Sequence Determinants of Predicted Nanobody Binding to a DUF465 Protein

The target is a DUF465 domain-containing protein from Acidobacteriota.

Target sequence: MPDAQDLKEQLLRTDAEYRELYNLHHELDEQIRSMSTNPHLSEGEQLEEIRLKKRKLQLKDRMEDIVRRFAAPPPSGPAQDMAHA

Starting nanobody, numbered sequentially rather than by an antibody scheme: QVQLQESGGGLVQAGGSLRLSCTTSGFTSSLNVMSWFRQAPGEEREFVGAIRRSGGRTDYADSVKGRFTISRDNAKNTFYLQMNSLKTEDTAVYYCAAWIVVLGPPSDLDGVDYWGQGTQVTVSS

Co-folded model of the target and the binder:
Amino acid sequence: MPDAQDLKEQLLRTDAEYRELYNLHHELDEQIRSMSTNPHLSEGEQLEEIRLKKRKLQLKDRMEDIVRRFAAPPPSGPAQDMAHA
Amino acid sequence: QVQLQESGGGLVQAGGSLRLSCTTSGFTSSLNVMSWFRQAPGEEREFVGAIRRSGGRTDYADSVKGRFTISRDNAKNTFYLQMNSLKTEDTAVYYCAAWIVVLGPPSDLDGVDYWGQGTQVTVSS
Repeated sequence: MPDAQDLKEQLLRTDAEYRELYNLHHELDEQIRSMSTNPHLSEGEQLEEIRLKKRKLQLKDRMEDIVRRFAAPPPSGPAQDMAHA
Repeated sequence: QVQLQESGGGLVQAGGSLRLSCTTSGFTSSLNVMSWFRQAPGEEREFVGAIRRSGGRTDYADSVKGRFTISRDNAKNTFYLQMNSLKTEDTAVYYCAAWIVVLGPPSDLDGVDYWGQGTQVTVSS
């Protein structure tokens, strides 16, 4: 893969969906960190932390899918299809 | 702890109008999508419409397009469902719902992160 950090920075400048997901991912990350450092979370707060972690992972997976599609080079060289099969 | 509280339900004559409110509290991150669902007796809960935080885009079920309007007041953390030209078929419990993120269709009940307790709307002929 090309340098993923450079691709992410380009997407932040050029892709509104990616920026929205990035910002939401960071909002969730900050909230989870705050909850993880609190030893006195109620049972409801503990369930909320689990929900937020699940959504953060889903956001990360979606963001990585976007990076992969953006980074995928077109086929190159002499064959562009099943001709060499 | 996130809480959603609906209000504004009641009895209204067919052809009339009613506005529902949903007030949010307890969540420090911005919620991404707010929506309304409804459930008539003996039926599955069904999508009515949604409004996205970013851009304010709205989506509506075909059965309510042109009659219902969703709006928001971010300063009050409140979302509204304006229901006009009400029909007896609109009789249902109406639920406010929220997603942290929408990665599938907004009609997907499994994607909802938070539900309100519901408010009854009864449309009489």

All structures and effects described here come from computational prediction, not measurement.

(1) For binding to the target, Y114V is predicted to be detrimental. The substitution replaces an aromatic side chain in CDR3 with a small, branched one. Neither the starting nanobody nor the mutant can be placed reliably on the target, so contacts cannot explain the difference. The starting design remains the parent sequence.

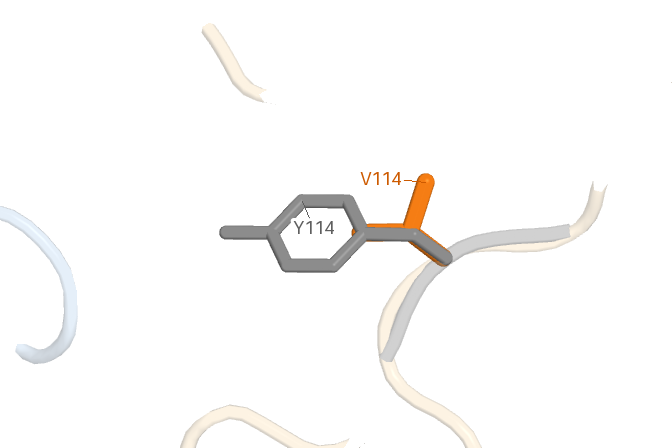
Y114V, with the old binder overlaid on the new pose, the old side chain in gray and the new in orange; target residues, blue in close-ups, are too distant to appear. Only one of the repeated predictions is pictured each time, with dashes for its possible hydrogen bonds; only those that persist from model to model count as bonds in the text.

(2) The binder with S29G+L103W is expected to bind less avidly than the parent sequence. Glycine removes a side chain from CDR1, while tryptophan adds bulk to CDR3. The binding mode is still undefined, and neither substitution can be blamed individually. Both are discarded.

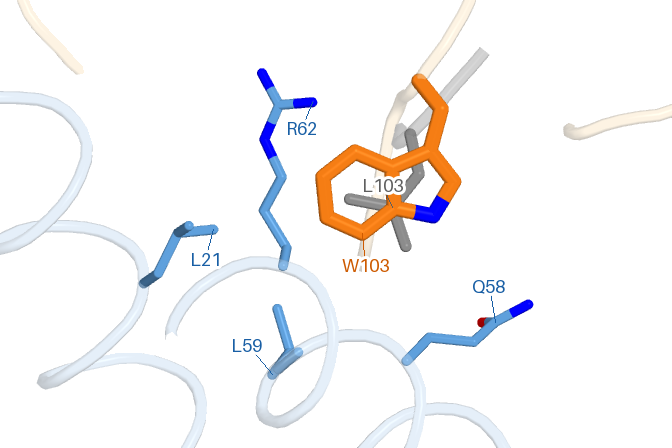
L103W, with target Leu21, Gln58, Leu59 and Arg62.

(3) The S29F+D110R mutant is set against the parent sequence, and its predicted binding is superior. A defined complex now emerges, with Phe29 of CDR1 resting against target Leu24, Glu27, Leu28 and Leu52. A phenyl ring can cover this leucine-rich helical surface as serine cannot. Arg110 in CDR3 makes no consistent contact, which suggests that the ring matters more, although this mutant alone cannot separate the two. It becomes the parent sequence.

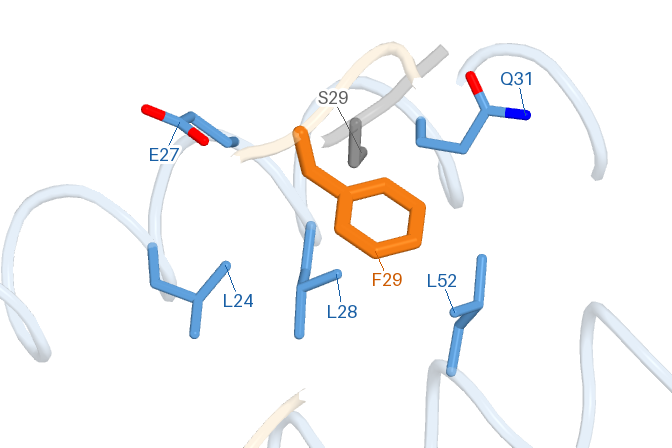
S29F, with target Leu24, Glu27, Leu28, Gln31 and Leu52.

(4) For modelled binding, N32Q is beneficial. In CDR1, Asn32 only grazes target Glu20 and Leu24, whereas Gln32 lies against Leu24. Binder Ile100 also gains contact with target Arg51. Glutamine keeps the amide but adds a methylene group, and the extra reach probably improves the fit to the helix. The substitution is carried forward.

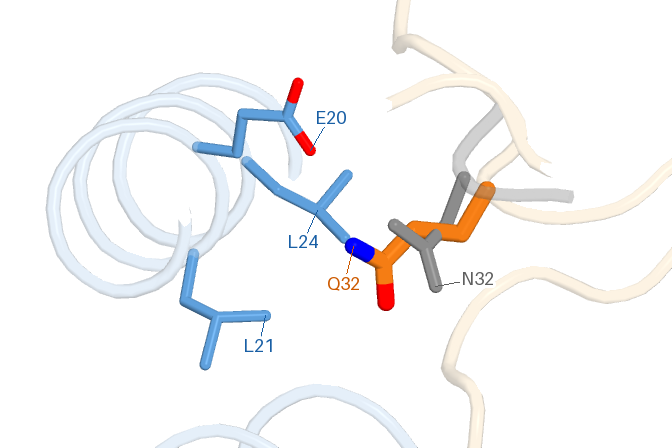
N32Q, with target Glu20, Leu21 and Leu24.

(5) The binder with L109A is expected to bind about as avidly as the parent sequence. Neither leucine nor alanine at this CDR3 position engages the target consistently, so trimming the side chain apparently costs the interface little. The parent sequence keeps Leu109.

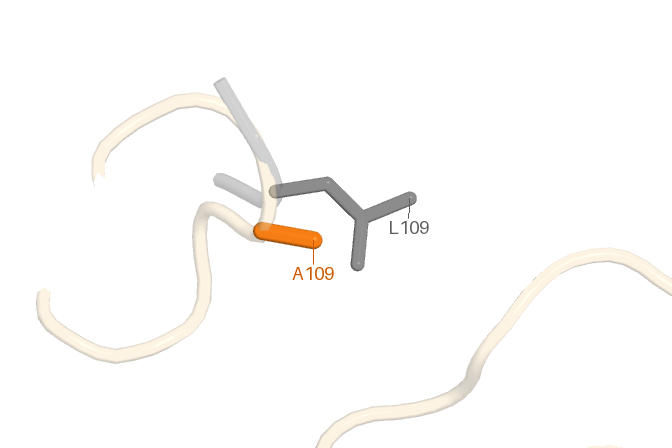
L109A, with no target residue near enough to be drawn.

(6) Compared with the parent sequence, F29S+Q32N shows far inferior predicted binding. The binder gives up both the ring that covers the target's leucines and the glutamine that reaches target Leu24, and it no longer adopts a reliable pose. This sequence differs from mutant 3, which has a defined pose, only at position 29, so the comparison identifies Phe29 as an anchor. Neither reversion is kept.

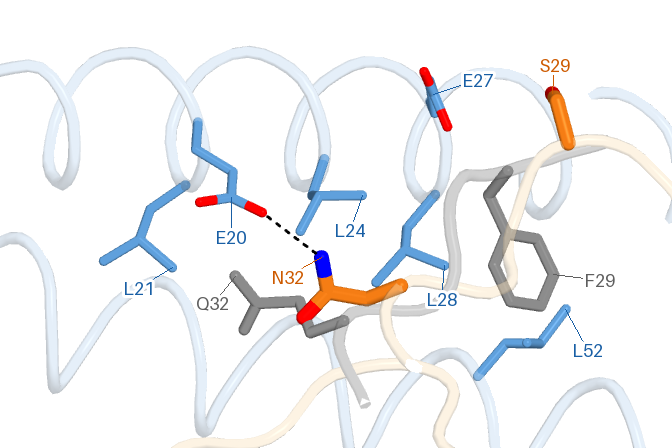
F29S+Q32N, with target Glu20, Leu24, Glu27, Leu28 and Leu52.

(7) For binding to the target, V101G+G104T is predicted to be strongly detrimental. In the parent sequence, Val101 of CDR3 contacts target Arg55 and Leu59, while binder Gly104 has no regular partner. The mutant's placement is uncertain. Losing the valine's nonpolar surface is a plausible cause, but threonine could also disturb a loop shape that depends on glycine. The pair is rejected.

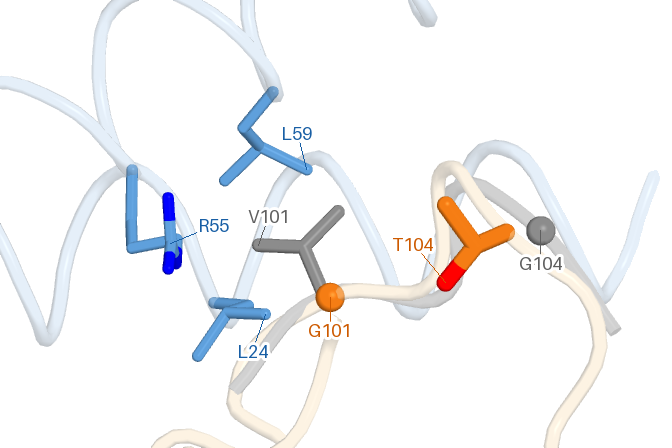
V101G+G104T overlaid on the parent pose, with target Leu24, Arg55 and Leu59.

(8) The binder with S30I+S54N is expected to bind far less avidly than the parent sequence. Ser30 in CDR1 forms hydrogen bonds to target Glu27, including through the backbone, and Ile30 exchanges these for contact with target Leu28. Binder Thr28 also loses its hold on target Gln31, and binder Phe29 leaves target Leu24. There are gains: Asn54 in CDR2 adds a hydrogen bond to target Glu20, which serine simply rests against, and binder Phe27 and Val101 reach target Gln31 and Leu24, respectively. These seem not to compensate for the disrupted polar contacts of CDR1, though neither substitution is tested alone. Both are dropped.

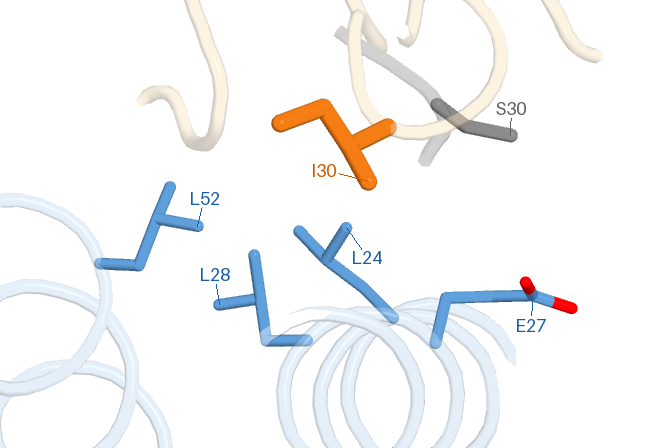
S30I, with target Leu24, Glu27, Leu28 and Leu52.

(9) The S30P mutant is set against the parent sequence, and its computed binding is greatly inferior. Binder Pro30 still touches target Glu27, but the serine's hydrogen bonds are gone, as expected for a residue with neither a hydroxyl nor a backbone NH. Packing is also lost between binder Thr28 and target Gln31, and between binder Phe29 and target Glu27. Together with mutant 8, this suggests that nonpolar contact cannot replace hydrogen bonding here. Serine is retained.

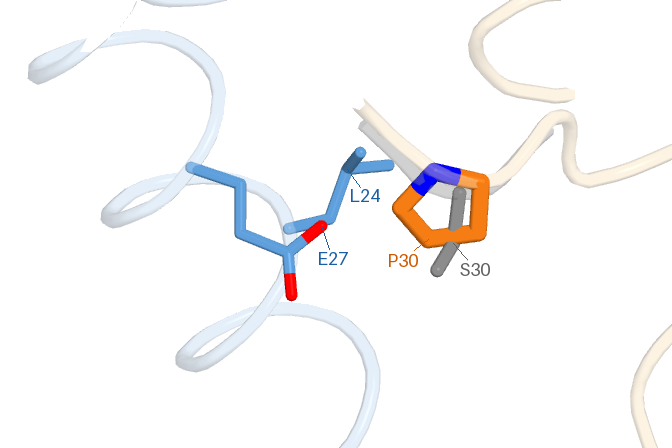
S30P, with target Leu24 and Glu27.

(10) For predicted binding, F29K is severely detrimental. Binder Phe29 sits against target Leu24, Glu27, Leu28 and Leu52, but with lysine no dependable complex forms. Although lysine could in principle pair with the glutamate, most of this patch is nonpolar. As with serine, the likely problem is that the leucines lose their hydrophobic cover. Phenylalanine stays.

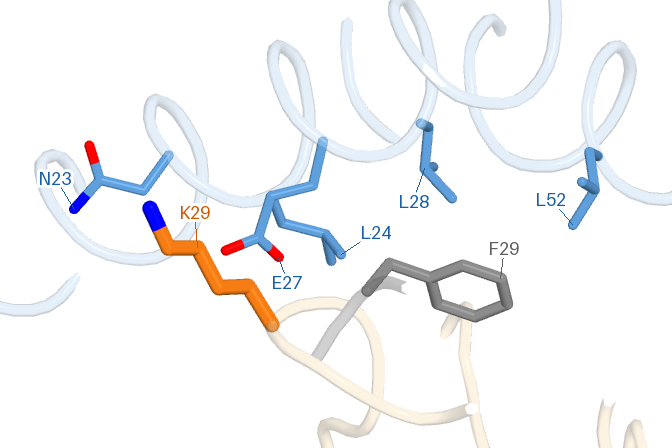
F29K overlaid on the parent pose, with target Leu24, Glu27, Leu28 and Leu52.

(11) The binder with Y114R is predicted to bind much less avidly than the parent sequence. Binder Tyr114 forms a hydrogen bond to target Glu48 and lies against both that residue and target Arg51, whereas the mutant has no well-defined orientation. Arginine might complement the glutamate, but it removes the ring and would bring a positive charge near another. Valine is also unfavorable in mutant 1, albeit without a defined pose, so the loss of tyrosine itself may matter. The substitution is rejected.

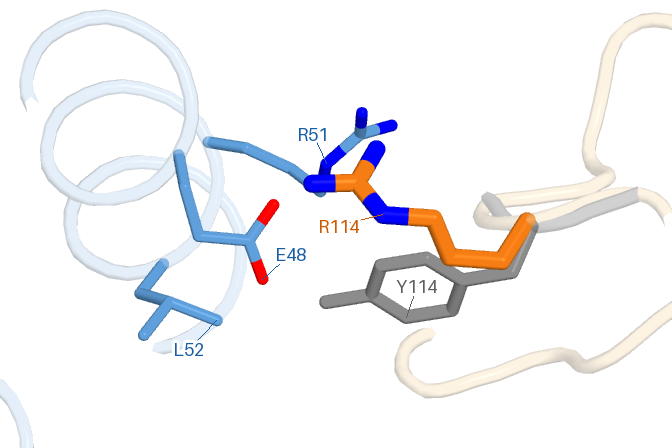
Y114R overlaid on the parent pose, with target Glu48, Arg51 and Leu52.

(12) When T28N+S54K is compared with the parent sequence, its modelled binding is essentially indistinguishable. Binder Asn28 preserves threonine's hydrogen bond to target Gln31 but not its packing, and binder Lys54 touches target Glu20 as serine does. Binder Phe29 trades target Leu24 for Gln31, while binder Gln32 gains packing and a hydrogen bond with target Glu20. The changes appear to balance, and neither substitution is adopted.

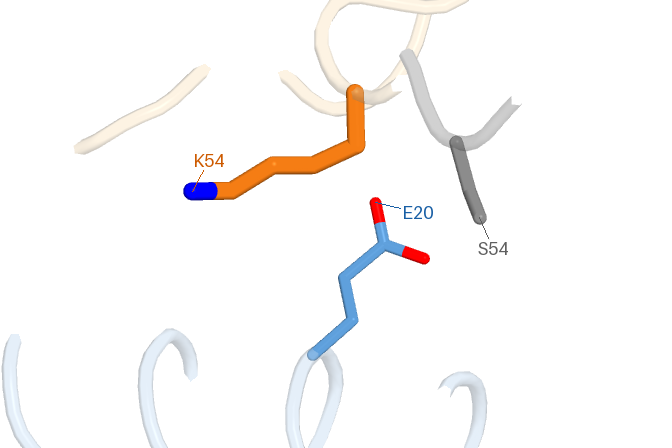
S54K, with target Glu20.

(13) For binding to the target, Q32M+I100D is computed to be highly detrimental. In the parent sequence, Gln32 contacts target Leu24, and Ile100 of CDR3 fits against target Leu28, Arg51 and Arg55. The mutant cannot be positioned with confidence. Aspartate might seem suited to the arginines, but it offers little to the leucine or to their aliphatic stems. Methionine meanwhile removes the amide at binder position 32, so either substitution could be responsible. Both are discarded.

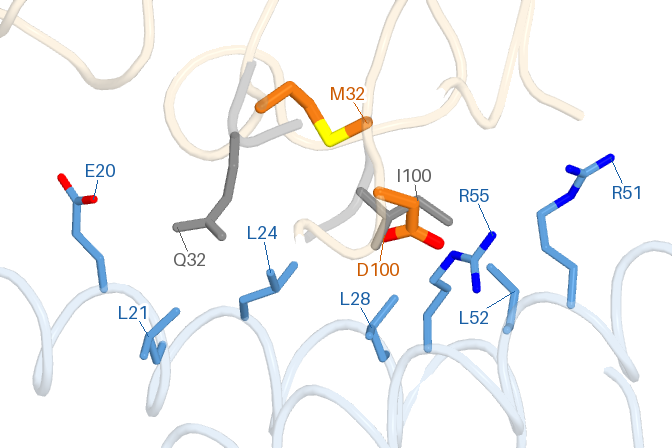
Q32M+I100D overlaid on the parent pose, with target Glu20, Leu24, Leu28, Arg51 and Arg55.

(14) The binder with G55D+W99F is expected to bind more avidly than the parent sequence. Neither position 55 in CDR2 nor position 99 in CDR3 makes lasting contact with the target, before or after substitution. Elsewhere, target Leu24 passes from binder Phe29 to binder Ile100. An indirect adjustment of the loops is possible, but the contacts do not explain the gain or assign it to one substitution. This mutant becomes the parent sequence.

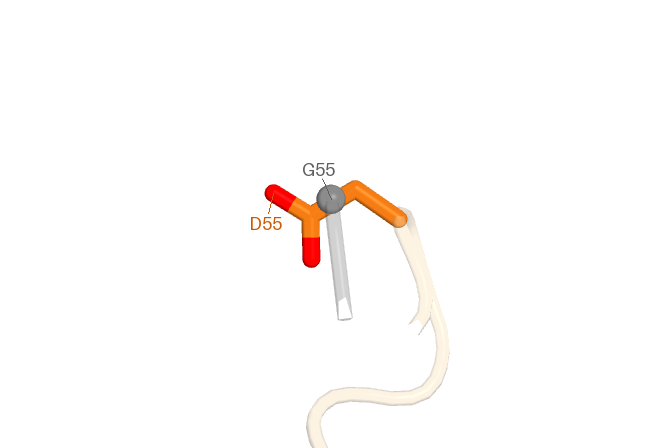
G55D, with no target residue near enough to be drawn.

(15) The I100Y+Y114N mutant is set against the parent sequence, and its predicted binding is far inferior. Binder Ile100 contacts target Leu24, Leu28 and Arg55, and binder Tyr114 engages target Glu48 and Arg51. With both replaced, the binding mode becomes uncertain. Tyrosine may be too bulky for the first site and asparagine too short for the second, but their effects cannot be separated. Neither is kept.

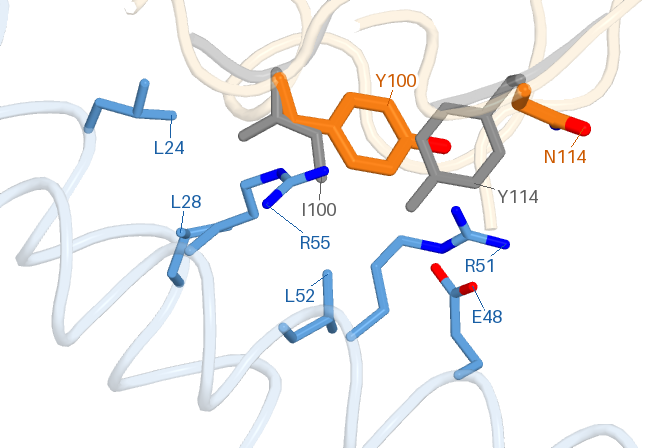
I100Y+Y114N overlaid on the parent pose, with target Leu24, Leu28, Glu48, Arg51 and Arg55.

(16) For modelled binding, Q32N+S54G is strongly detrimental. In the current parent sequence, Gln32 lies against target Glu20 and forms a hydrogen bond to it, whereas the shorter Asn32 scarcely reaches it. Binder residue 54 only brushes the same glutamate as either serine or glycine, and binder Ile100 loses target Leu24. The result agrees with the preference for glutamine in mutant 4, although the glycine may contribute. The pair is rejected.

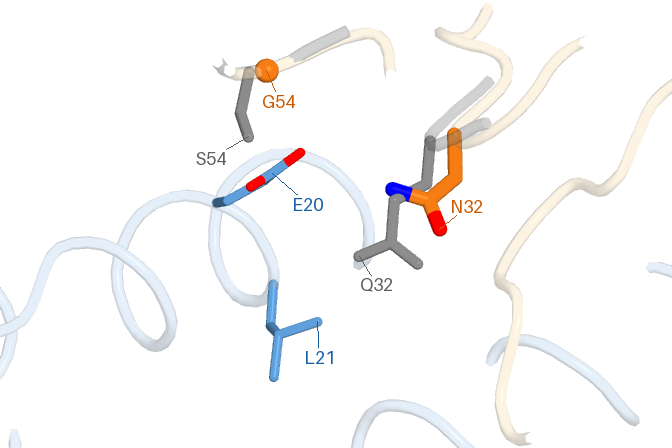
Q32N+S54G, with target Glu20 and Leu21.

The best design overall is mutant 14, which carries S29F+N32Q+G55D+W99F+D110R. It is predicted to bind far better than the starting nanobody, and its interface is modelled with moderate confidence.

Final sequence: QVQLQESGGGLVQAGGSLRLSCTTSGFTFSLQVMSWFRQAPGEEREFVGAIRRSDGRTDYADSVKGRFTISRDNAKNTFYLQMNSLKTEDTAVYYCAAFIVVLGPPSDLRGVDYWGQGTQVTVSS

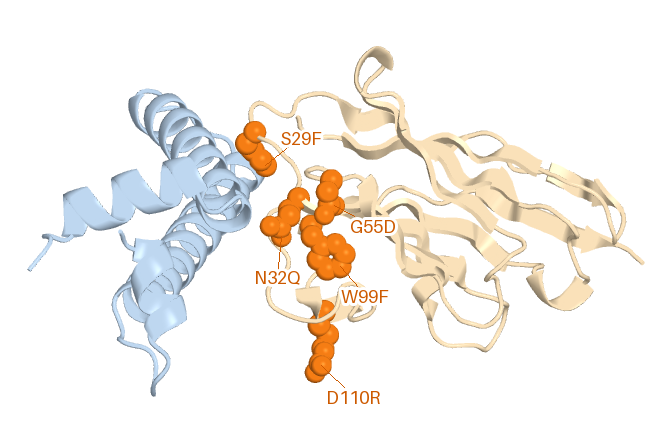
The final complex, with the target in pale blue, the binder in pale orange and the side chains that differ from the start as orange spheres.

The predictions favor a binder that covers the target's helical leucines with hydrophobic side chains and supplies partners for the polar residues around them. In CDR1, this means a phenyl ring at position 29 against target Leu28 and Leu52, a serine at 30 bonding to target Glu27, and a glutamine at 32 long enough to reach target Glu20. Position 28 can form a hydrogen bond to target Gln31 as either threonine or asparagine.

In CDR3, the favored design places aliphatic Ile100 against target Leu24, Leu28 and Arg55, Val101 against target Leu59, and Leu103 against target Gln58. Binder Tyr114 offers a ring and a hydrogen bond to the patch formed by target Glu48 and Arg51. Binder Asp113, which is never varied, forms salt bridges with target Arg51 and Arg55. The binder's Asp55, Phe99 and Arg110 accompany improvements without steadily touching the target.

The predictions disfavor serine or lysine at binder position 29, loss of hydrogen bonding at 30, a shorter amide at 32, and replacement of Tyr114. Replacing Ile100 or Val101 also appears costly, on the evidence of double mutants only. Above all, they caution against exchanging a well-packed hydrophobic or aromatic side chain for a charged one merely because the target has an opposite charge nearby.